The binder covers a surface made of a helix, the edge of a neighbouring strand and the loops around them, where charged side chains border hydrophobic ones. The target is a BolA family transcriptional regulator from Alphaproteobacteria, and its partner is a 90-residue minibinder. Every structure here, and every gain, loss or tie, is a computational estimate rather than a measurement.

Target sequence: MTAGTVAAAMERKLEQALAPDHLAVVDESDRHGGHAGARPGGQTHFRVEIVSAGFDGRSRLERQRLVYQILSEELAGPVHALSMTTRTPAEAAEDNEKHIK

Starting binder: SVEELFEAAKRNAAELAEYFRREGAEELAAAGLEPLGIPKISLEEKVDENGEPYLEAVFVAEESDGIKYLELRVYPEDLEKILAEVLAAQ

Folding the sequences together gives this model.
Amino acid sequence: MTAGTVAAAMERKLEQALAPDHLAVVDESDRHGGHAGARPGGQTHFRVEIVSAGFDGRSRLERQRLVYQILSEELAGPVHALSMTTRTPAEAAEDNEKHIK
Amino acid sequence: SVEELFEAAKRNAAELAEYFRREGAEELAAAGLEPLGIPKISLEEKVDENGEPYLEAVFVAEESDGIKYLELRVYPEDLEKILAEVLAAQ
């Protein structure tokens, strides 16, 4: 149940809670090592990119706490470390402009 | 200014660590994690992939099947609010 589908479970929960305009759940256990110092392994280090109007009115810290709450079962289980970006659609558009170079 | 903000955070590092320890303990309990001792908190200034500075708060929890950590990025707007709350409580 959790062994081969951790990313799918995370995607489902985030979609249900936040109805994101953009969602990416990336297993970084092999590719970048997640930068937690751990060796590559399956489904332990994830990067999550979320763009959702559901973050309106919440600070970036509040958004991170909300995501941790949504994913509590995965964090109690196989997930070792999680990094995330949490933006509103307006913020995502501004970030693209600021990163012109 | 952001430099002044991070300097203020450095001067109040012990109070910030206590703030995040309390907040982190509640978040860990809500997530169903059971730390085996007092969670350790590390605070470190970092720069994100877009060049924005932030304070990284890492909570280290020892569990029966290993060590886990929860990472929070505290950007200047959040850090300013937290510092104001911490200083007002004195």
């Amino acid at each position: 149940m959790t062994a081969g589908t951790v990313a799918a479970a995370m995607e489902r929960k985030l979609e249900q809670a936040l109805a994101p305009d953009h969602l990416a759940v990336v297993d970084e256990s092999d590719r970048h090592g997640g930068h937690a110092g751990a060796r590559p392994g399956g489904q332990t280090h994830f990067r999550v990119e979320i763009v959702s109007a559901g973050f309106d009115g919440r600070s970036r810290l509040e958004r991170q706490r909300l995501v941790y709450q949504i994913l509590s079962e995965e964090l109690a289980g196989p997930v070792h470390a999680l990094s995330m970006t949490t933006r509103t659609p307006a913020e995502a558009a501004e970030d693209n402009e600021k990163h012109i170079k | 200014s952001v430099e002044e903000l991070f300097e203020a955070a450095k001067r109040n590092a012990a109070e910030l660590a206590e703030y995040f320890r309390r907040e982190g303990a509640e978040e860990l309990a809500a997530a169903g994690l059971e730390p085996l001792g007092i969670p350790k908190i590390s605070l470190e200034e970092k720069v994100d992939e877009n060049g924005e500075p932030y304070l990284e708060a890492v909570f280290v929890a020892e569990e029966s099947d290993g060590i886990k950590y929860l990472e929070l990025r505290v950007y200047p707007e959040d850090l300013e609010k937290i510092l104001a709350e911490v200083l007002a409580a004195q």

Each variant is compared with the template, the best design so far, which at first is the starting binder. Residues belong to the binder unless identified as the target's.

## Trial 1

Tyr69 rests on target Ala81, the Glu71 backbone hydrogen-bonds to target Tyr68, and Tyr75 lies against target Arg60. How does a variant with Tyr69 to Phe, Glu71 to Tyr and Tyr75 to Glu stack up against the template?

Prediction: Far behind it. The variant cannot be placed reliably on the target, so its contacts are unknown and no single mutation can be blamed.

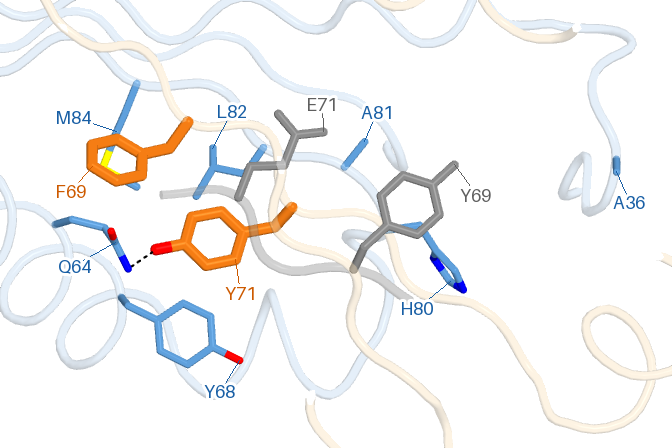
Glu71 to Tyr and Tyr69 to Phe, with old side chains gray, new ones orange, and target residues including Tyr68, Ala81 and Leu82 blue. Throughout, dashed lines are the polar contacts of just the one model drawn; the description keeps to bonds found in a majority of the models.

## Trial 2

Tyr75 sits in a loop, against target Arg60. What is the binding outcome of Tyr75 to Asp?

Prediction: Impaired binding, with no dependable bound structure. Although aspartate complements arginine's charge, it probably cannot replace the broad surface of the ring.

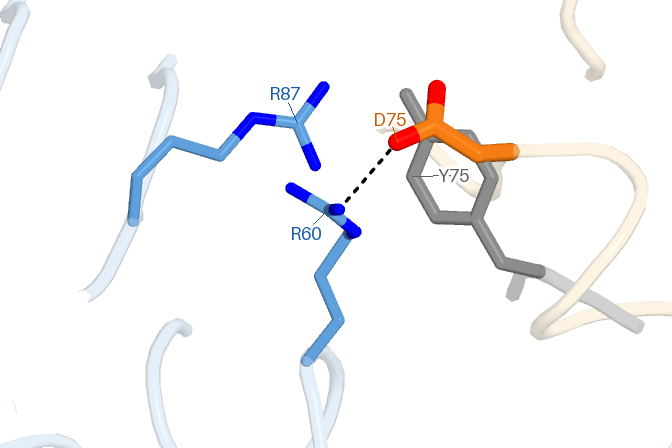
Tyr75 to Asp, with target Arg60 and Arg87.

## Trial 3

Glu34 has no lasting target contact, and Tyr75 meets target Arg60. Asp78, in the second helix, hydrogen-bonds to target Ser59 and the backbone of target Leu61. Should we expect Glu34 to Thr, Tyr75 to Glu and Asp78 to Glu to improve the binder?

Prediction: No, expect a steep decline. No trustworthy pose emerges. The missing ring may contribute, and glutamate may be too long to reproduce Asp78's hydrogen bonds.

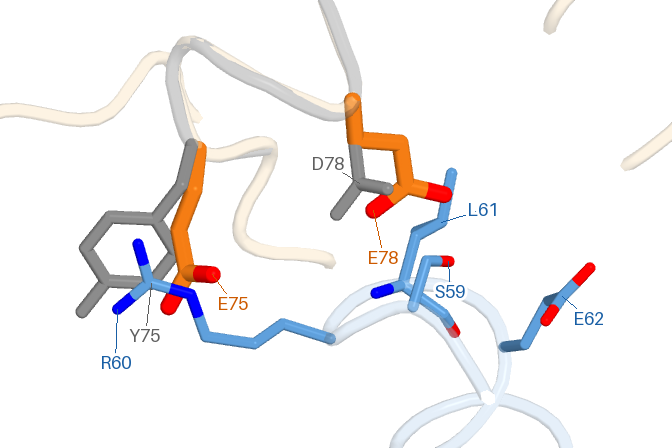
Asp78 to Glu and Tyr75 to Glu, overlaid on the template's pose beside target Ser59, Arg60 and Leu61.

## Trial 4

Asp65 has no stable target partner. Leu72, on the third strand, nestles against target Leu61, Gln64 and Tyr68, while Tyr75 touches target Arg60. Do Asp65 to Leu, Leu72 to Pro and Tyr75 to Ala strengthen binding?

Prediction: No, binding gets much weaker, and the binder's placement is uncertain. Proline may distort the strand, compounding the loss of the tyrosine.

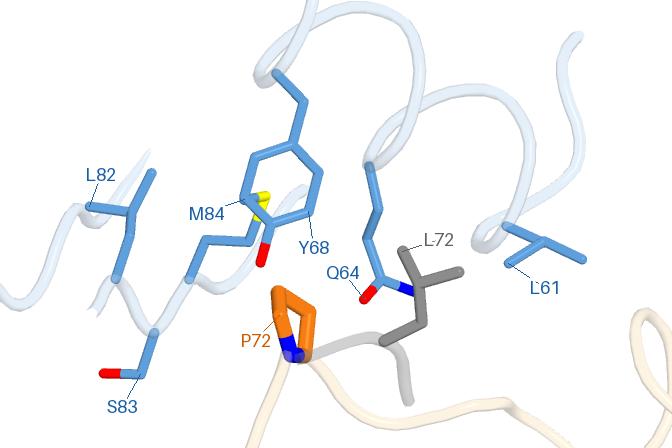
Leu72 to Pro, overlaid on the template's pose near target Leu61, Gln64 and Tyr68.

## Trial 5

Glu71, on the third strand, hydrogen-bonds through its backbone to target Tyr68. In which direction, if any, does Glu71 to Ile move binding?

Prediction: Upward, and this variant becomes the template. The backbone bond persists, while Leu72 loses touch with target Gln64, so the contacts do not explain the gain. Isoleucine favors strands and may steady this one in fairly hydrophobic surroundings.

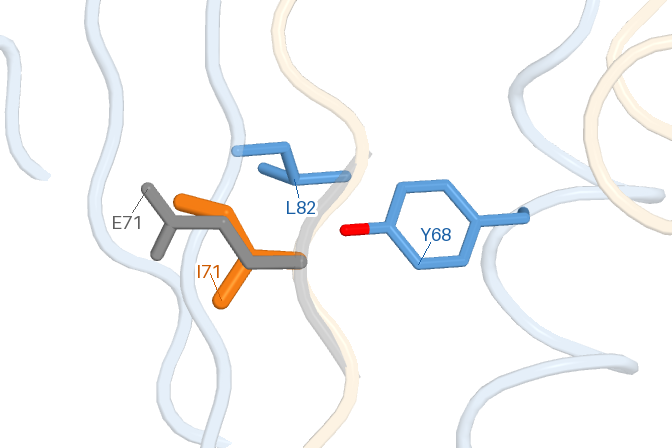
Glu71 to Ile, with target Tyr68 and Leu82.

## Trial 6

Glu27, in the first helix, leans on target Arg65 and forms a salt bridge with it. Loop residue Glu63 makes no regular contact. How does Glu27 to Leu with Glu63 to Thr compare with the template?

Prediction: Far ahead of it, and both mutations carry forward. Leu27 settles against target Tyr68, while Thr63 remains unengaged. Elsewhere, Glu23 gains packing with target Arg65, Asn50 meets target Asp95, and Tyr69 adds a backbone hydrogen bond to target Leu82. Leucine covering the aromatic ring is a plausible cause, though neither mutation is tested alone.

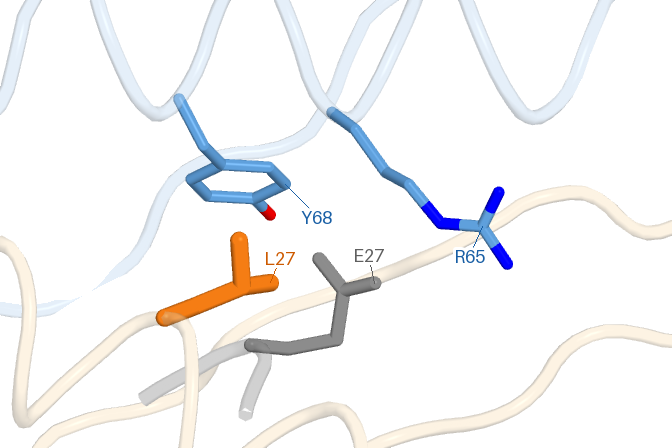
Glu27 to Leu, with target Arg65 and Tyr68.

## Trial 7

Pro35 has no consistent contact. Ile71 now makes backbone hydrogen bonds to target Tyr68 and Leu82 and lies against target Leu82 and Ser83. Leu72 touches target Leu61, Gln64 and Tyr68. What outcome follows from Pro35 to Glu, Ile71 to Pro and Leu72 to Phe?

Prediction: Impaired binding. Glu35 stays uninvolved, Phe72 loses target Gln64, and Pro71 loses target Ser83. Positions 69 and 71 both stop hydrogen-bonding to target Leu82. Proline lacks an amide hydrogen and probably disturbs this strand pairing, although the bulkier phenylalanine may also matter.

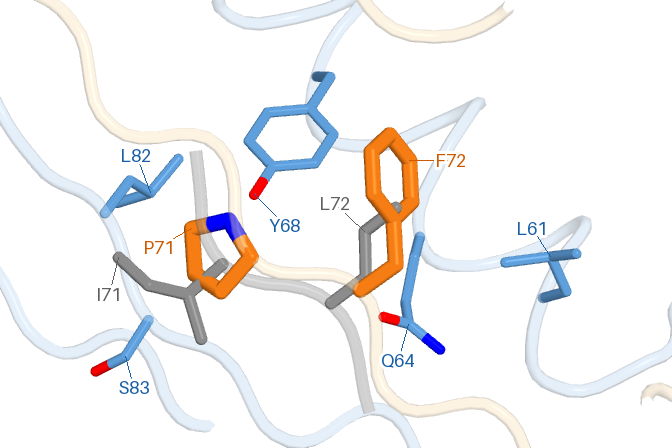
Ile71 to Pro and Leu72 to Phe, with target Leu61, Gln64, Tyr68 and Leu82.

## Trial 8

Glu52, on the second strand, forms a salt bridge with target Arg60, which Tyr75 also touches. Should Glu52 to Arg and Tyr75 to Ile improve the binder?

Prediction: No, expect a decline. Arg52 pairs with target Asp95 but approaches the like-charged target Lys98. Ile75 still meets target Arg60, yet Glu77 loses its bridge to that arginine and Asp78 its bond to target Ser59. Together the mutations seem to unsettle this polar patch.

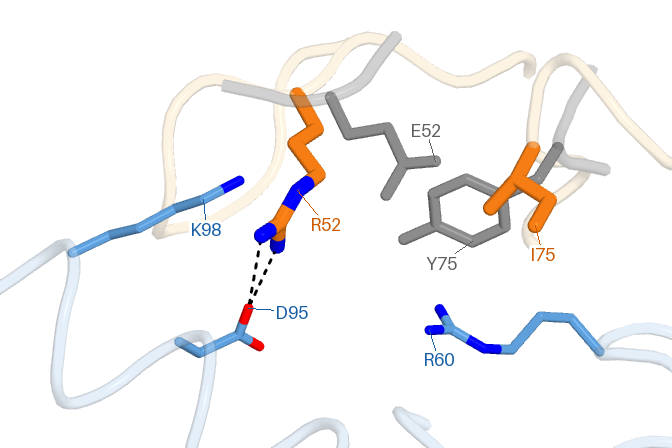
Glu52 to Arg and Tyr75 to Ile, with target Arg60, Asp95 and Lys98.

## Trial 9

Ala30, in the first helix, just grazes target Ser72. Does Ala30 to Arg strengthen binding?

Prediction: No, binding stays about the same, and the template is kept. Arg30 only brushes target Gln69 and Ser72, probably too lightly to matter.

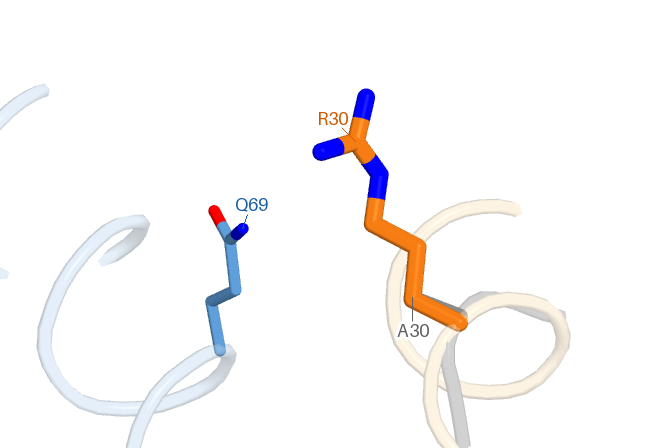
Ala30 to Arg, with target Gln69.

## Trial 10

Glu62, on the second strand, has no lasting contact, while Tyr75 rests on target Arg60. Which way, if any, does binding shift with Glu62 to Arg and Tyr75 to Lys?

Prediction: Sharply downward. Arg62 finds no partner. Lys75 puts a positive charge against target Arg60, which loses its salt bridges to Glu52 and Glu77. Repulsion and the missing ring likely outweigh a new bridge from Glu26 to target Arg65.

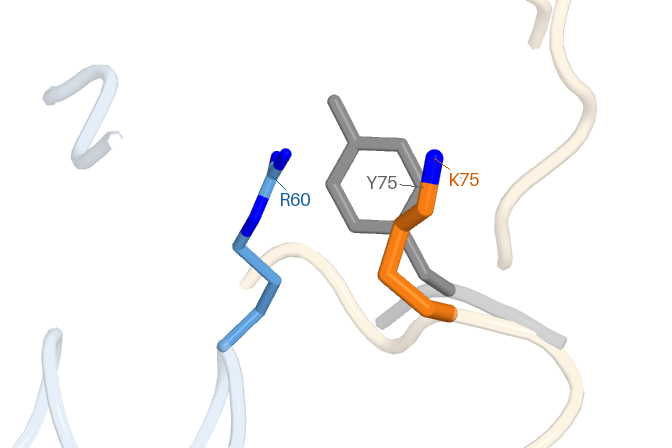
Tyr75 to Lys, with target Arg60.

## Trial 11

In the loops, Leu33 touches target Ala76 and Asn50 hydrogen-bonds to target Asp95. Ile67, on the third strand, skims target His80. How does a variant with Leu33 to Phe, Asn50 to Asp and Ile67 to Thr stack up?

Prediction: Far behind the template. Phe33 and Thr67 keep similar contacts, but Asp50 switches to a salt bridge with target Arg87, perhaps repelled by its former partner. Tyr69 and Ile71 lose their backbone bonds to target Leu82, a possible cause that cannot be traced to one mutation.

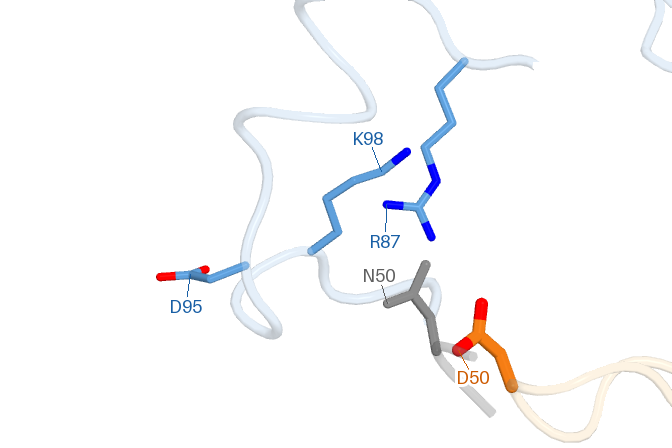
Asn50 to Asp, with target Arg87, Asp95 and Lys98.

## Trial 12

Glu52 bridges to target Arg60. Tyr69 pairs with the backbone of target His80 and Leu82 and covers target Ala81, while Leu70 contacts target Tyr68 and Leu75. What is the outcome of Glu52 to Asn, Tyr69 to Met and Leu70 to Ile?

Prediction: Essentially unchanged binding, so the template stays. Asn52 grazes target Asp95 and Lys98, Met69 keeps target His80 and Ala81, and Ile70 keeps only target Tyr68. The salt bridges to target Arg60 and backbone bonds to target Leu82 disappear, while Asn50 gains contact with target His99. The contacts do not explain the tie, which cautions against treating those bonds as indispensable.

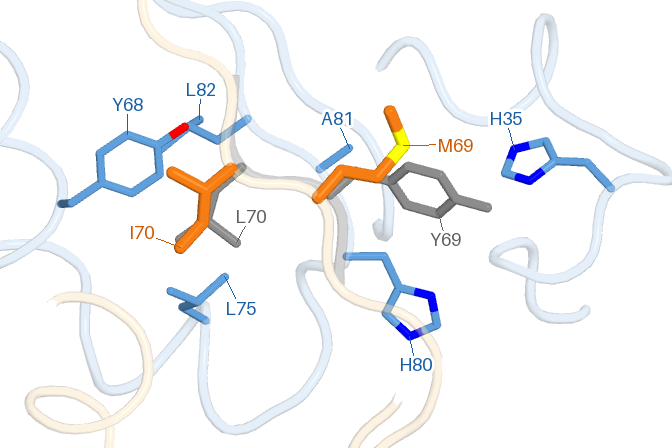
Tyr69 to Met and Leu70 to Ile, with target Tyr68, Leu75, His80, Ala81 and Leu82.

## Trial 13

In the first helix, Glu15 has no stable contact and Ala30 grazes target Ser72. Loop residue Asp65 brushes target Ala76, Gly77 and His80. Should we expect Glu15 to Leu, Ala30 to Arg and Asp65 to Ala to improve the binder?

Prediction: Yes, improvement is expected, and all three enter the template. The contacts hardly change and offer no explanation. Arg30 was neutral alone, which points toward the other mutations, perhaps through a steadier helix or less charge at the interface rim.

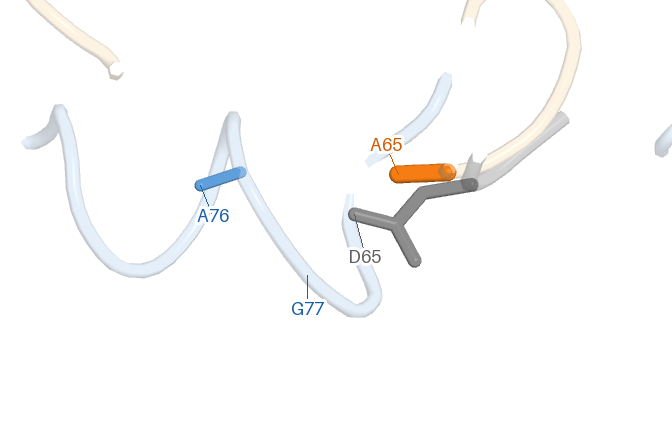
Asp65 to Ala, with target Ala76 and Gly77.

## Trial 14

Glu52 pairs with target Arg60, and Asp78 hydrogen-bonds to target Ser59 and the backbone of target Leu61. Do Glu52 to Asp and Asp78 to Trp strengthen binding?

Prediction: No, binding gets far weaker. Asp52 sits near the like-charged target Asp95. Trp78 touches target Leu61 without the hydrogen bonds, and Leu72 loses contact with that leucine. Aspartate probably caps the start of the target helix as tryptophan cannot, though both mutations may contribute.

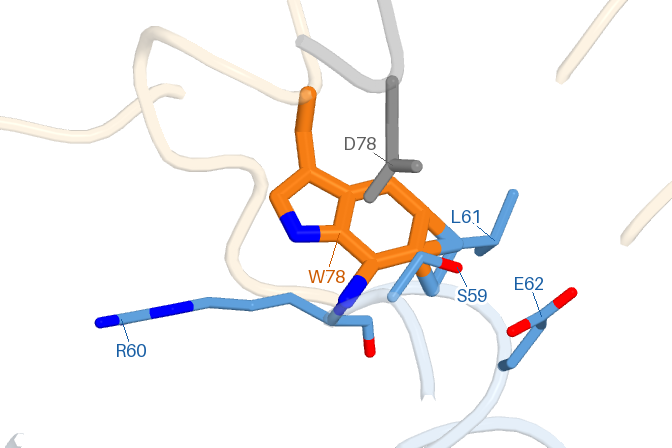
Asp78 to Trp, with target Ser59, Arg60 and Leu61.

## Trial 15

Loop residue Glu49 skims target Thr85 and His99. Ile71 lies against target Leu82 and Ser83, with backbone bonds to target Tyr68 and Leu82. In which direction, if any, do Glu49 to Arg and Ile71 to Met move binding?

Prediction: No clear change, and neither is kept. Arg49 approaches the positive target Arg87. Met71 retains the backbone bonds and the packing against target Ser83, suggesting that another hydrophobic side chain can serve here.

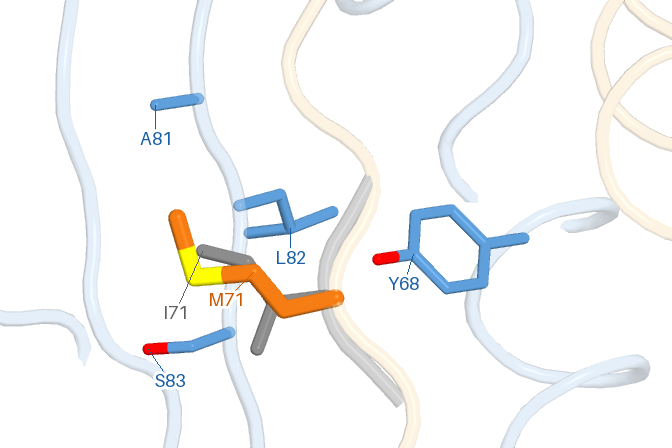
Ile71 to Met, with target Tyr68, Leu82 and Ser83.

## Trial 16

Ile82, in the binder's second helix, only just reaches target Leu61. How does Ile82 to Trp compare with the template?

Prediction: Behind it. Trp82 makes fuller contact with target Leu61, but Tyr69 and Ile71 lose their backbone bonds to target Leu82. The large ring may push the binder out of position.

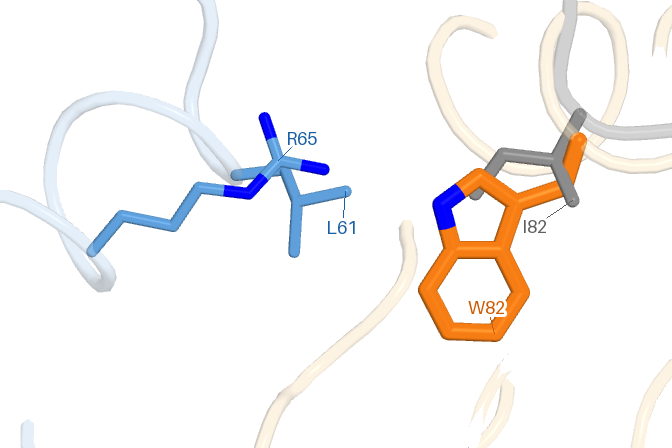
Ile82 to Trp, with target Leu61 and Arg65.

## What the target wants

The best design is the variant from trial 13, predicted to bind far better than the start. It carries Glu15 to Leu, Glu27 to Leu, Ala30 to Arg, Glu63 to Thr, Asp65 to Ala and Glu71 to Ile.

Final binder: SVEELFEAAKRNAALLAEYFRREGAELLARAGLEPLGIPKISLEEKVDENGEPYLEAVFVAETSAGIKYLILRVYPEDLEKILAEVLAAQ

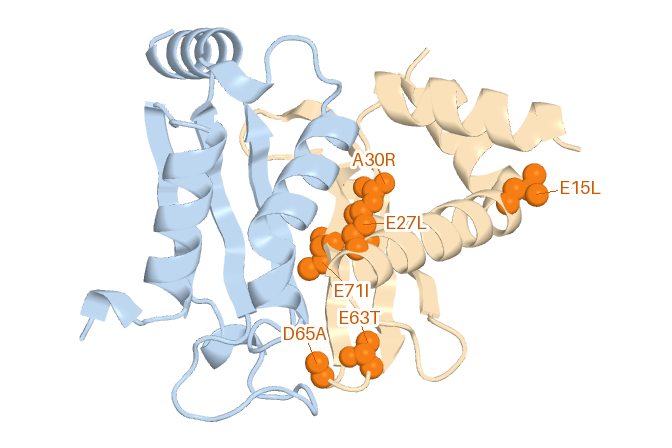
The whole final complex, with the target pale blue, the binder pale orange, and side chains that differ from the start as orange spheres.

In this confidently modelled interface, the binder's third strand pairs with the backbone of target His80 and Leu82, while Lys68 hydrogen-bonds to the backbone of target Leu75, Gly77 and Val79. The predictions favor hydrophobic side chains along this strand: isoleucine or methionine at 71, and leucines at 70 and 72, which join Leu27 around target Tyr68.

Around that core, they favor tyrosine at 75 against target Arg60, a short hydrogen-bond acceptor at 78 beside target Ser59 and Leu61, and neutral Asn50 beside target Asp95. Glu23 and Glu52 complement target Arg65 and Arg60 respectively, although the Glu52 bridge appears dispensable.

The predictions argue against aspartate at 75 and tryptophan at 82, each tested alone. On the less direct evidence of combined mutations, they also disfavor other replacements of Tyr75, proline in the pairing strand, larger residues at 78, and like charges facing target Arg60 or Asp95.